Substitutions in an antibody Fv against chorismate mutase

The target is chorismate mutase: MRPFSLVALAALSLAGCTTTSTDSPALAPLLDAIEQRLSLAEDVALHKWDQGQPVQATQREQQVLAHVRAAAPAYGLTPQRAEAFFADQIEANKLVQYTLLSRWHRQGVAPDTPRQDLQQQLRPQLDRLQATLLGQLATFEQQPPRACAARLADALASRPVDNLTRNALIRATGQLCDKP

The starting antibody Fv, with each chain numbered sequentially, is: VH: EVQLQESGPSLVKPSQTLSLTCSVTGDSIFGDSSSWIRKFPGNKLEYMGYIRFNGKASYHPSLKSRISITRDTSKNQHYLQLSSVTTEDTATYYCANGNRRYWGEGTLVTVSA VL: DIVLTQSPATLSVTPGDSVSLSCRASQSVSKLLHWYQQKSHESPRLLIKYAKDLLSGIPSRFSGSGSGTDFTLSINSVETEDFGMYFCQQSGGSPLTFGGGTKLEIK

The predicted pose of the binder on its target:
């Protein structure tokens, strides 16, 4: 009579069950990096409030996309894929800025949070995060989740963020699960 | 109209933690910052810290080791915790929105043995 | 910390007088200087944002001026409801700081 190893079978089942919720280990770090870039949007909006400048910065946005296209091959990304992803990052950041500025205009005044200089402080931070995001996107592309759209939806829904940040994350990932 | 109201104990013993709640009515705190300010005897005002719409808090450096500002957006409330209080923390505590257009009525907290 | 020095500490006036209250910053805060009124037993009330922008609902007898380090709150023809404390506050640097206040009182 062979002794049965229910304990061994149970251990294998538990190991399998505990890893299925993380079958795309690159998704959470990518979302973390996106959220980090979005966290600068209020400071950019405060600068634009103080200076009376529009949120739309077409020339700067085109420069960012051109730099992203040029940098993409070094990460193993096509220029078109990297550009589509960063267009979503730009639009998500603008979603946050427009939402905040709309509320401040209704209230007649913006928060008096200490300001960061756009050129000397904010743009260097955004540029550093560009490199981080290209790296995280490249890592995500190596191990995309099987049902990508469903896994992304679950990750976005369960993320412990406020509704504005969640909506911006949704916008920022709008093309993430697109087929090549 | 936006209204803010502080609530919590009026008397706290030294070394205890002061805990205050700010309840907001008339608008959502979604998309706005919130702050705590205190007024010492002698009319000195101190900005204690704020919490951004995204939940990130920043604090006055002198308070950083003993202060926590948090919120519950579903209850439309902000919270102040100040640990290890001394008699020097006796003040009137105010909550305000991020642009300080709207203030609570203030609550006097006395720290005394 | 950016120190805001308000002068005078006390200003005694008769209703109808015009007055100016000074706030001086220890370093430039650009236009990021705001003015509050606080009457006895009330919360602070924001009057002026960004040195000179009057909030809606604040009487036009209040005005602000200045930039950089020197700022002034002016009240043209003081009314009886204007008596109380006036504070300046800066948001140009961290941490945010308030001035020590000017008490406007009846002579």
């Amino acid at each position: 009579m062979r002794p049965f190893s229910l304990v061994a079978l149970a251990a294998l089942s538990l190991a399998g069950c505990t890893t299925t919720s993380t079958d795309s280990p690159a998704l959470a770090p990518l979302l973390d990096a996106i959220e980090q870039r979005l966290s600068l949007a209020e400071d950019v909006a405060l600068h634009k409030w103080d200076q009376g400048q529009p949120v739309q910065a077409t020339q700067r946005e085109q420069q960012v996309l051109a730099h992203v296209r040029a940098a993409a091959p070094a990460y193993g990304l096509t220029p078109q894929r990297a550009e589509a992803f960063f267009a979503d990052q730009i639009e998500a950041n603008k979603l946050v800025q427009y939402t905040l500025l709309s509320r401040w205009h209704r209230q007649g005044v913006a928060p008096d949070t200490p300001r960061q200089d756009l050129q000397q402080q904010l743009r260097p931070q955004l540029d550093r995060l560009q490199a981080t995001l290209l790296g995280q996107l490249a890592t995500f592309e190596q191990q995309p989740p099987r049902a990508c759209a469903a896994r992304l939806a679950d990750a976005l829904a369960s993320r412990p963020v406020d509704n504005l940040t969640r909506n911006a994350l949704i916008r920022a990932t709008g093309q993430l699960c697109d087929k090549p | 109209e936006v209204q803010l109201q502080e609530s919590g104990p009026s008397l706290v013993k030294p070394s205890q933690t002061l805990s205050l709640t700010c309840s907001v009515t008339g608008d959502s705190i979604f998309g706005d910052s919130s702050s705590w300010i205190r007024k010492f005897p002698g009319n000195k005002l101190e900005y204690m810290g704020y919490i951004r719409f995204n939940g990130k808090a920043s604090y006055h450096p002198s308070l950083k080791s003993r202060i926590s500002i948090t919120r519950d957006t579903s209850k439309n409330q902000h919270y102040l915790q100040l640990s290890s209080v001394t008699t020097e923390d006796t003040a009137t505590y105010y909550c305000a929105n991020g642009n300080r257009r709207y203030w609570g009525e203030g609550t006097l907290v006395t720290v005394s043995a | 910390d950016i120190v805001l020095t308000q002068s005078p500490a006390t200003l005694s006036v008769t209703p109808g007088d015009s007055v100016s209250l000074s706030c001086r910053a220890s370093q430039s805060v650009s236009k990021l200087l705001h003015w509050y009124q606080q009457k006895s037993h009330e919360s602070p009330r924001l009057l002026i944002k960004y040195a000179k922008d009057l909030l809606s609902g604040i009487p036009s007898r209040f005005s602000g001026s200045g930039s950089g380090t020197d700022f002034t709150l002016s009240i043209n023809s003081v009314e009886t409801e204007d008596f109380g404390m006036y504070f300046c506050q800066q948001s140009g640097g961290s941490p945010l700081t308030f001035g020590g206040g000017t008490k406007l009182e009846i002579k």

Nothing here is measured in a lab: the structures are predicted, and each effect is judged from the computed interface.

We begin with heavy-chain R52M, which comes out far behind in the prediction. Arg52 lies against the target's Glu42 and forms salt bridges with it and with Asp43. With methionine, the antibody cannot be placed reliably, so we can only infer that this acidic stretch of helix needs a positive partner. The starting design remains the parent.

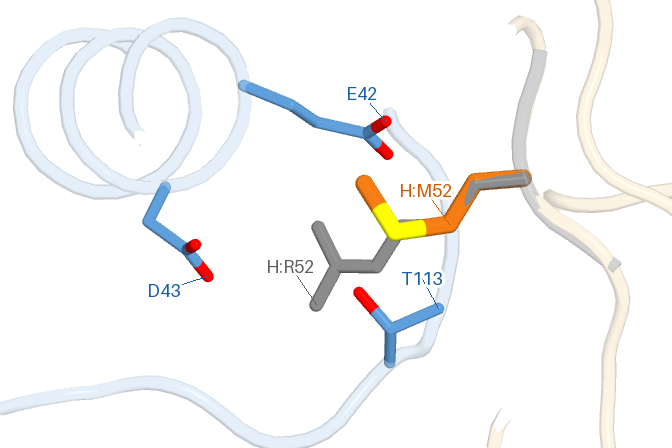
Heavy-chain R52M, with the old side chain in gray, the new one in orange and the target's Glu42, Asp43 and Thr113 in blue. The close-ups each come from a single predicted structure, whose polar contacts are dashed; some don't hold up in repeat predictions, and the text doesn't count them.

Next is light-chain S91F, and the calculation strongly favors it. In CDR-L3, the serine touches the target's Asp112. Phenylalanine keeps that contact and also reaches Arg115, with which it makes a backbone-to-backbone hydrogen bond, while heavy-chain Arg101 settles against target Val109. The ring probably fills space along this target loop that serine leaves empty. This becomes the parent.

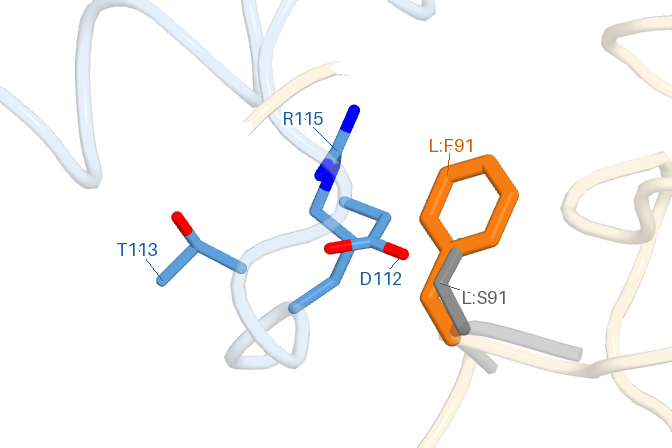
Light-chain S91F beside the target's Asp112, Thr113 and Arg115.

The third round combines heavy-chain F30D and F53Y with light-chain L96V, and is predicted to bind more tightly. In CDR-H1, Phe30 only grazes the target's Arg103, whereas Asp30 hydrogen-bonds to its Asn163, though near the like charge of Asp162. Heavy-chain Tyr53 keeps the phenylalanine's contacts, light-chain Val96 still meets target Pro114, and heavy-chain Arg101 leaves target Val109. We cannot tell which substitution is responsible, and all three go forward.

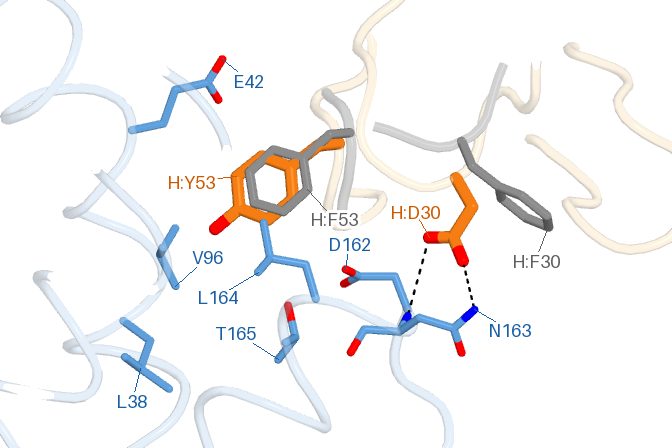
Heavy-chain F53Y and F30D, with target residues including Glu42, Asp162, Asn163 and Leu164.

Now take light-chain Y50I, which is predicted to be harmless but no help. This CDR-L2 tyrosine hydrogen-bonds to the target's Trp49 and rests on Val109; isoleucine makes no lasting contact. A hydrogen bond appearing between heavy-chain Asp32 and target Gln107 may compensate, or the tyrosine may simply contribute little. We keep the parent.

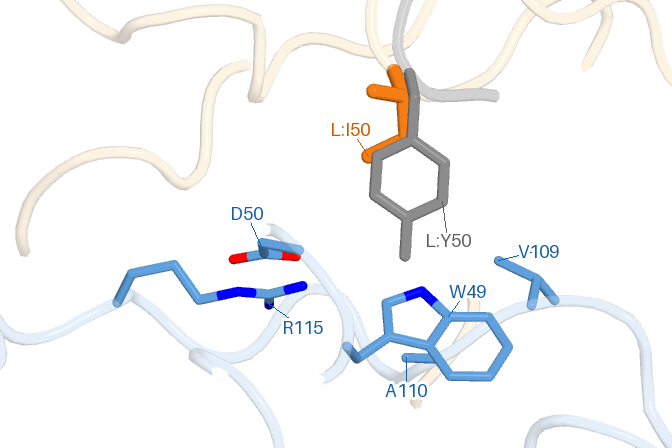
Light-chain Y50I, with target residues including Trp49, Val109 and Ala110.

Heavy-chain Y53H, in CDR-H2, is disfavored by the calculation. Tyrosine spans the target's Glu42, Leu100, Asp162 and Leu164. Histidine holds on to Glu42 and Leu100, even adding a hydrogen bond to the glutamate, but lets go of Asp162 and Leu164. The coverage of a larger, less polar ring seems to be worth more than that bond, and Tyr53 stays.

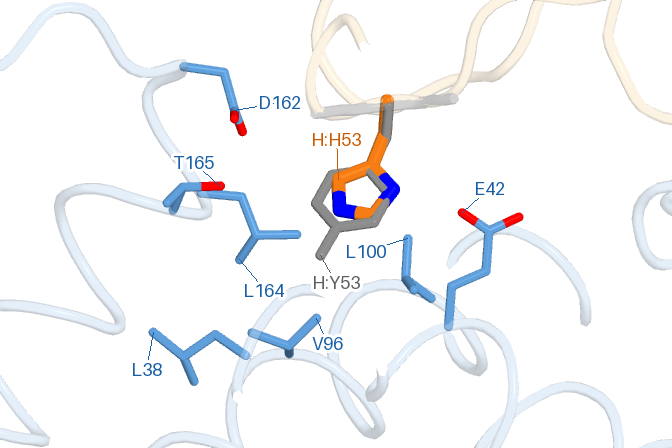
Heavy-chain Y53H, with target residues including Glu42, Leu100, Asp162 and Leu164.

The sixth round brings together heavy-chain S33R and G98Y and light-chain Y50I. It is predicted to bind more weakly. Arg33 gains a salt bridge to the target's Glu42 and a hydrogen bond to Thr113. But in CDR-H3, Tyr98 loses the backbone hydrogen bond that glycine makes with target Asp112, and heavy-chain Asn99 and Arg101 lose their bonds to target Gln107, although the light chain picks up contacts with Asp112. Ile50 again loses touch with the target. Since it makes little difference alone, suspicion falls on the heavy-chain pair, perhaps on a bulky ring disturbing CDR-H3. None is kept.

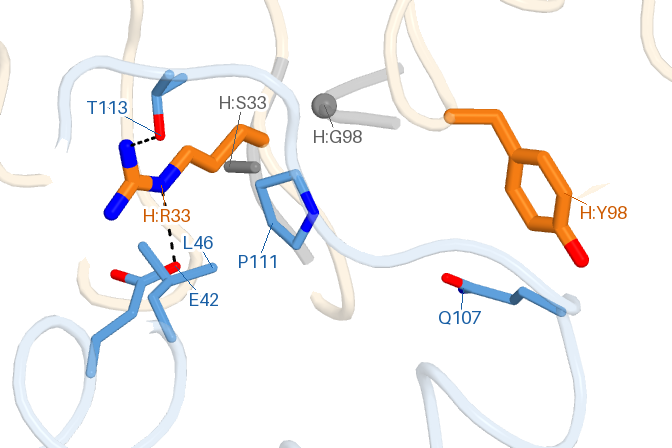
Heavy-chain S33R and G98Y, with target residues including Glu42, Gln107, Pro111 and Thr113.

We turn to heavy-chain G31L with R101Q, a pair that comes out ahead in the prediction. Gly31 bonds through its backbone to the target's Arg103; leucine instead lies against Thr99 and Leu164. Gln101 preserves the arginine's hydrogen bond to the backbone of target Gln107 and adds contact with Val109. Meanwhile, heavy-chain Asp30 loses both its bond to target Asn163 and its closeness to Asp162. Added nonpolar contact and eased repulsion could each contribute. Both substitutions enter the parent.

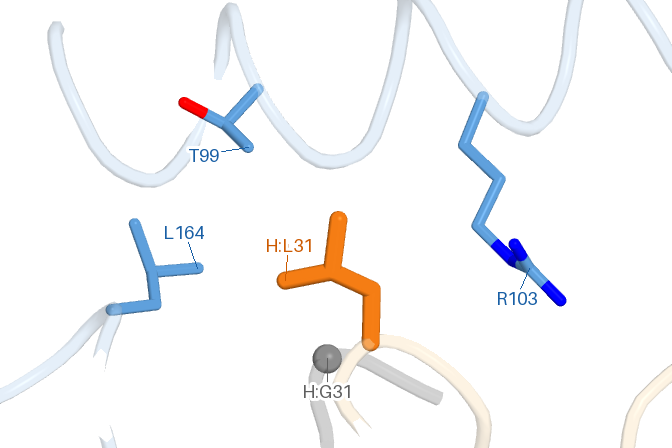
Heavy-chain G31L beside the target's Thr99, Arg103 and Leu164.

With light-chain G92H, the prediction stays about level. Glycine only brushes the target's Arg115, while histidine makes a backbone-to-backbone hydrogen bond with it. Heavy-chain Ser28 and Asp32 also gain bonds to target Arg103 and Gln107, respectively. The contacts do not explain why no benefit follows, and the parent is unchanged.

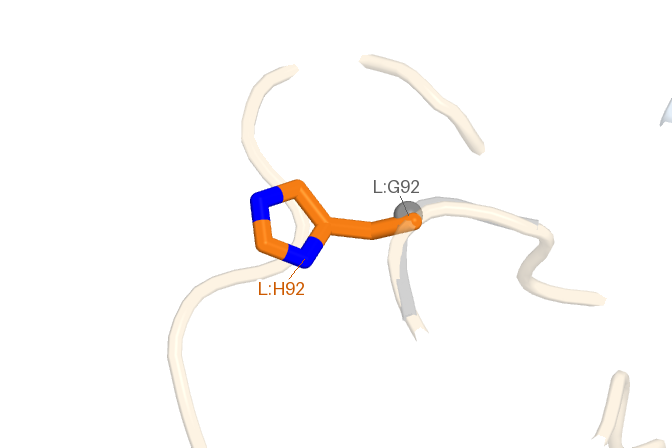
Light-chain G92H, with no target residue near enough to draw.

Light-chain L55V is neutral in the calculation. Neither side chain at this CDR-L2 position is in steady contact with the target, so it makes sense that exchanging one aliphatic group for another matters little. Leucine stays.

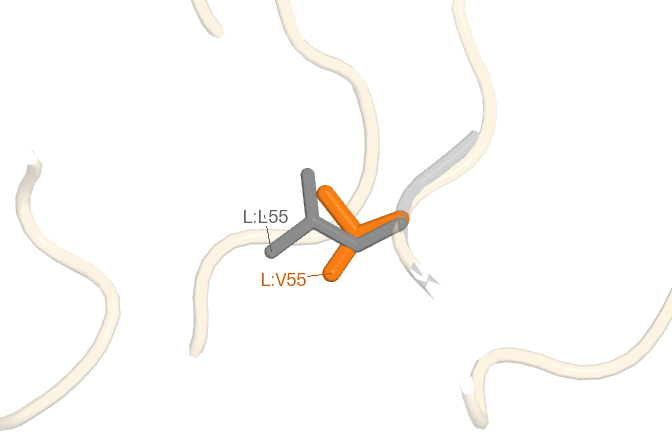
Light-chain L55V, with no target residue within drawing range.

The tenth round pairs heavy-chain R100G with light-chain G92Q, and is predicted to be helpful. Arg100 gives up a salt bridge to the target's Asp112, which glycine scarcely reaches. Gln92 makes a backbone hydrogen bond with target Arg115 as light-chain Phe91 loses its own, and light-chain Lys49 leaves target Val109. Heavy-chain Ser28 and Asp32 again bond to target Arg103 and Gln107. Similar gains accompany G92H without benefit, so removing the arginine may let the loops settle better, but neither substitution is tested alone. We carry both forward.

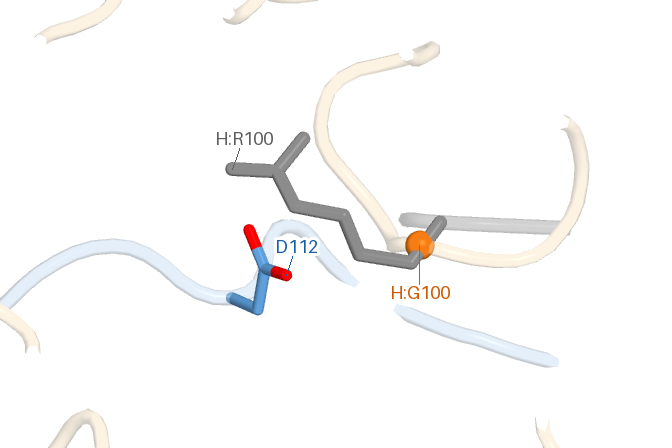
Heavy-chain R100G beside the target's Asp112.

Heavy-chain K56I leaves the prediction essentially unchanged. This CDR-H2 lysine has no stable partner on the target, and isoleucine only skims the target's Ser39, which suggests a position at the rim of the interface. The parent stands.

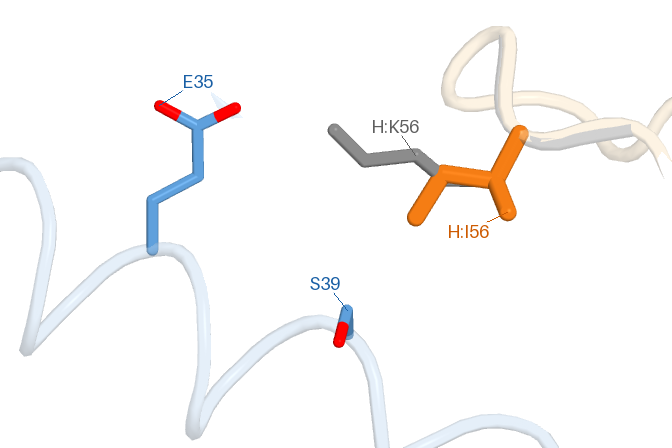
Heavy-chain K56I with the target's Glu35 and Ser39.

Now consider light-chain F91V with V96H, which the calculation strongly disfavors. Phe91 covers the target's Asp112, Thr113 and Arg115, while valine reaches only Asp112. His96 keeps the contact with target Pro114 and bonds to the backbone of Asp112. Other contacts form too, but heavy-chain Gly98 and light-chain Gln89 lose their hydrogen bonds to target Asp112, and light-chain Gln92 loses its bond to Arg115. The lost ring, the larger residue at 96, or both may upset the fit around this loop. Neither substitution is kept.

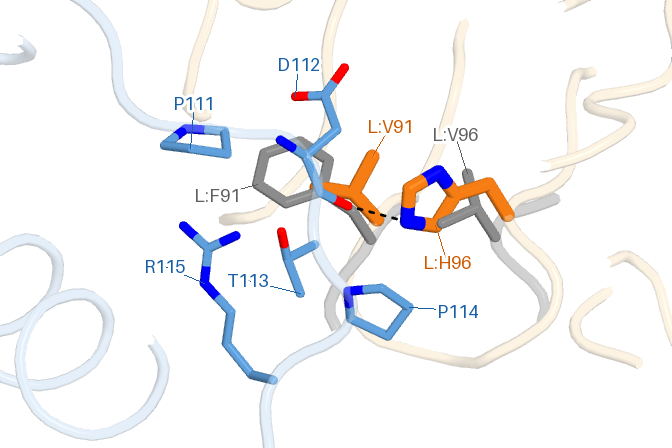
Light-chain F91V and V96H along the target's Pro111 to Arg115.

Light-chain Y50N comes out about even with the parent in the prediction. Tyrosine here hydrogen-bonds to the target's Trp49 and the backbone of Ala110; asparagine holds neither. Elsewhere, light-chain Lys49 regains target Val109 and heavy-chain Tyr53 slips off target Glu42. Taken with the isoleucine result, this suggests that the bonds of light-chain Tyr50 are dispensable, although the parent retains it.

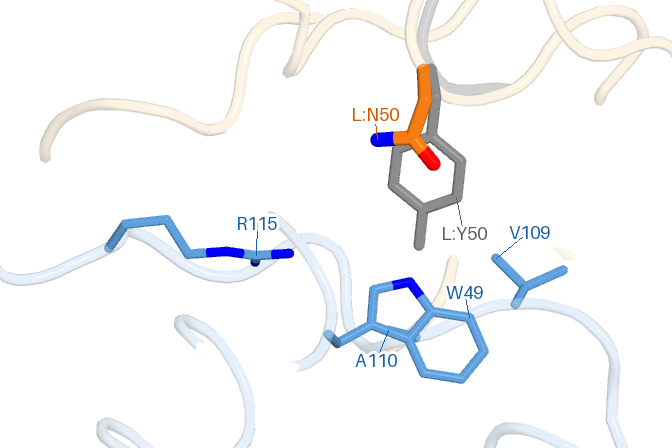
Light-chain Y50N with the target's Trp49, Val109, Ala110 and Arg115.

Heavy-chain Y53D with light-chain G93P is predicted to bind far more weakly. No dependable placement emerges, so we reason from the parent. Aspartate would replace a broad ring with a negative charge near the target's Glu42 and Asp162. Proline would constrain the CDR-L3 backbone where Gly93 lightly touches target Pro114. Either could do the damage, and both are dropped.

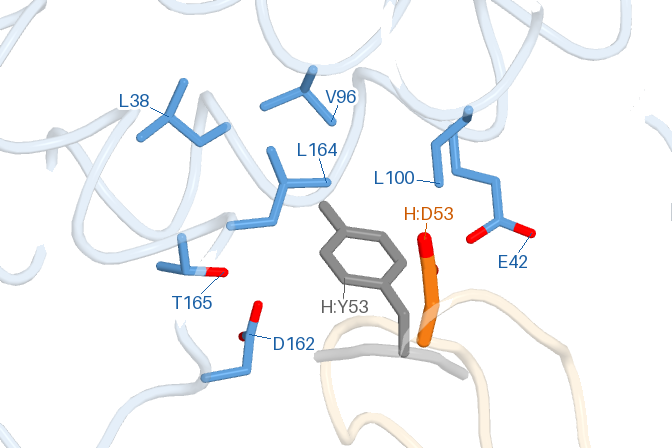
Heavy-chain Y53D laid onto the parent's pose, with target residues including Glu42, Leu100, Asp162 and Leu164.

The best design overall is therefore the one from the tenth round, far ahead of the start in the prediction and with a confidently modelled interface. It carries heavy-chain F30D, G31L, F53Y, R100G and R101Q, and light-chain S91F, G92Q and L96V.

Its sequence is: VH: EVQLQESGPSLVKPSQTLSLTCSVTGDSIDLDSSSWIRKFPGNKLEYMGYIRYNGKASYHPSLKSRISITRDTSKNQHYLQLSSVTTEDTATYYCANGNGQYWGEGTLVTVSA VL: DIVLTQSPATLSVTPGDSVSLSCRASQSVSKLLHWYQQKSHESPRLLIKYAKDLLSGIPSRFSGSGSGTDFTLSINSVETEDFGMYFCQQFQGSPVTFGGGTKLEIK

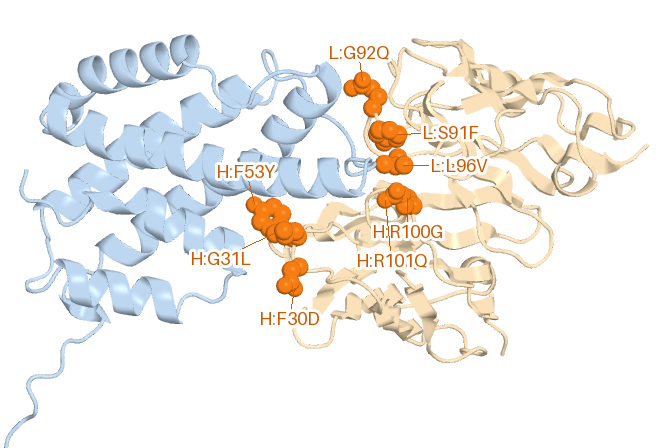
The whole final complex, with the target in pale blue, the antibody in pale orange and the side chains that differ from the start as orange spheres.

So what does this target want from a binder? Against its helices, the predictions favor a positive arginine at heavy-chain 52, facing target Glu42 and Asp43, and a large aromatic ring at heavy-chain 53, reaching target Leu100 and Leu164. Along the target loop from Asp112 to Arg115, they favor phenylalanine at light-chain 91, the clearest single gain. With less certainty, because these positions change in groups, they favor leucine at heavy-chain 31, glycines at heavy-chain 98 and 100, glutamines at heavy-chain 101 and light-chain 92, and a small nonpolar residue at light-chain 96.

Light-chain 50 and 55 and heavy-chain 56 tolerate the substitutions tried. The predictions argue against removing the charge at heavy-chain 52, putting a smaller polar residue at heavy-chain 53, or disturbing the backbone hydrogen bonds to the target's Asp112 and Arg115, even when new contacts appear in exchange.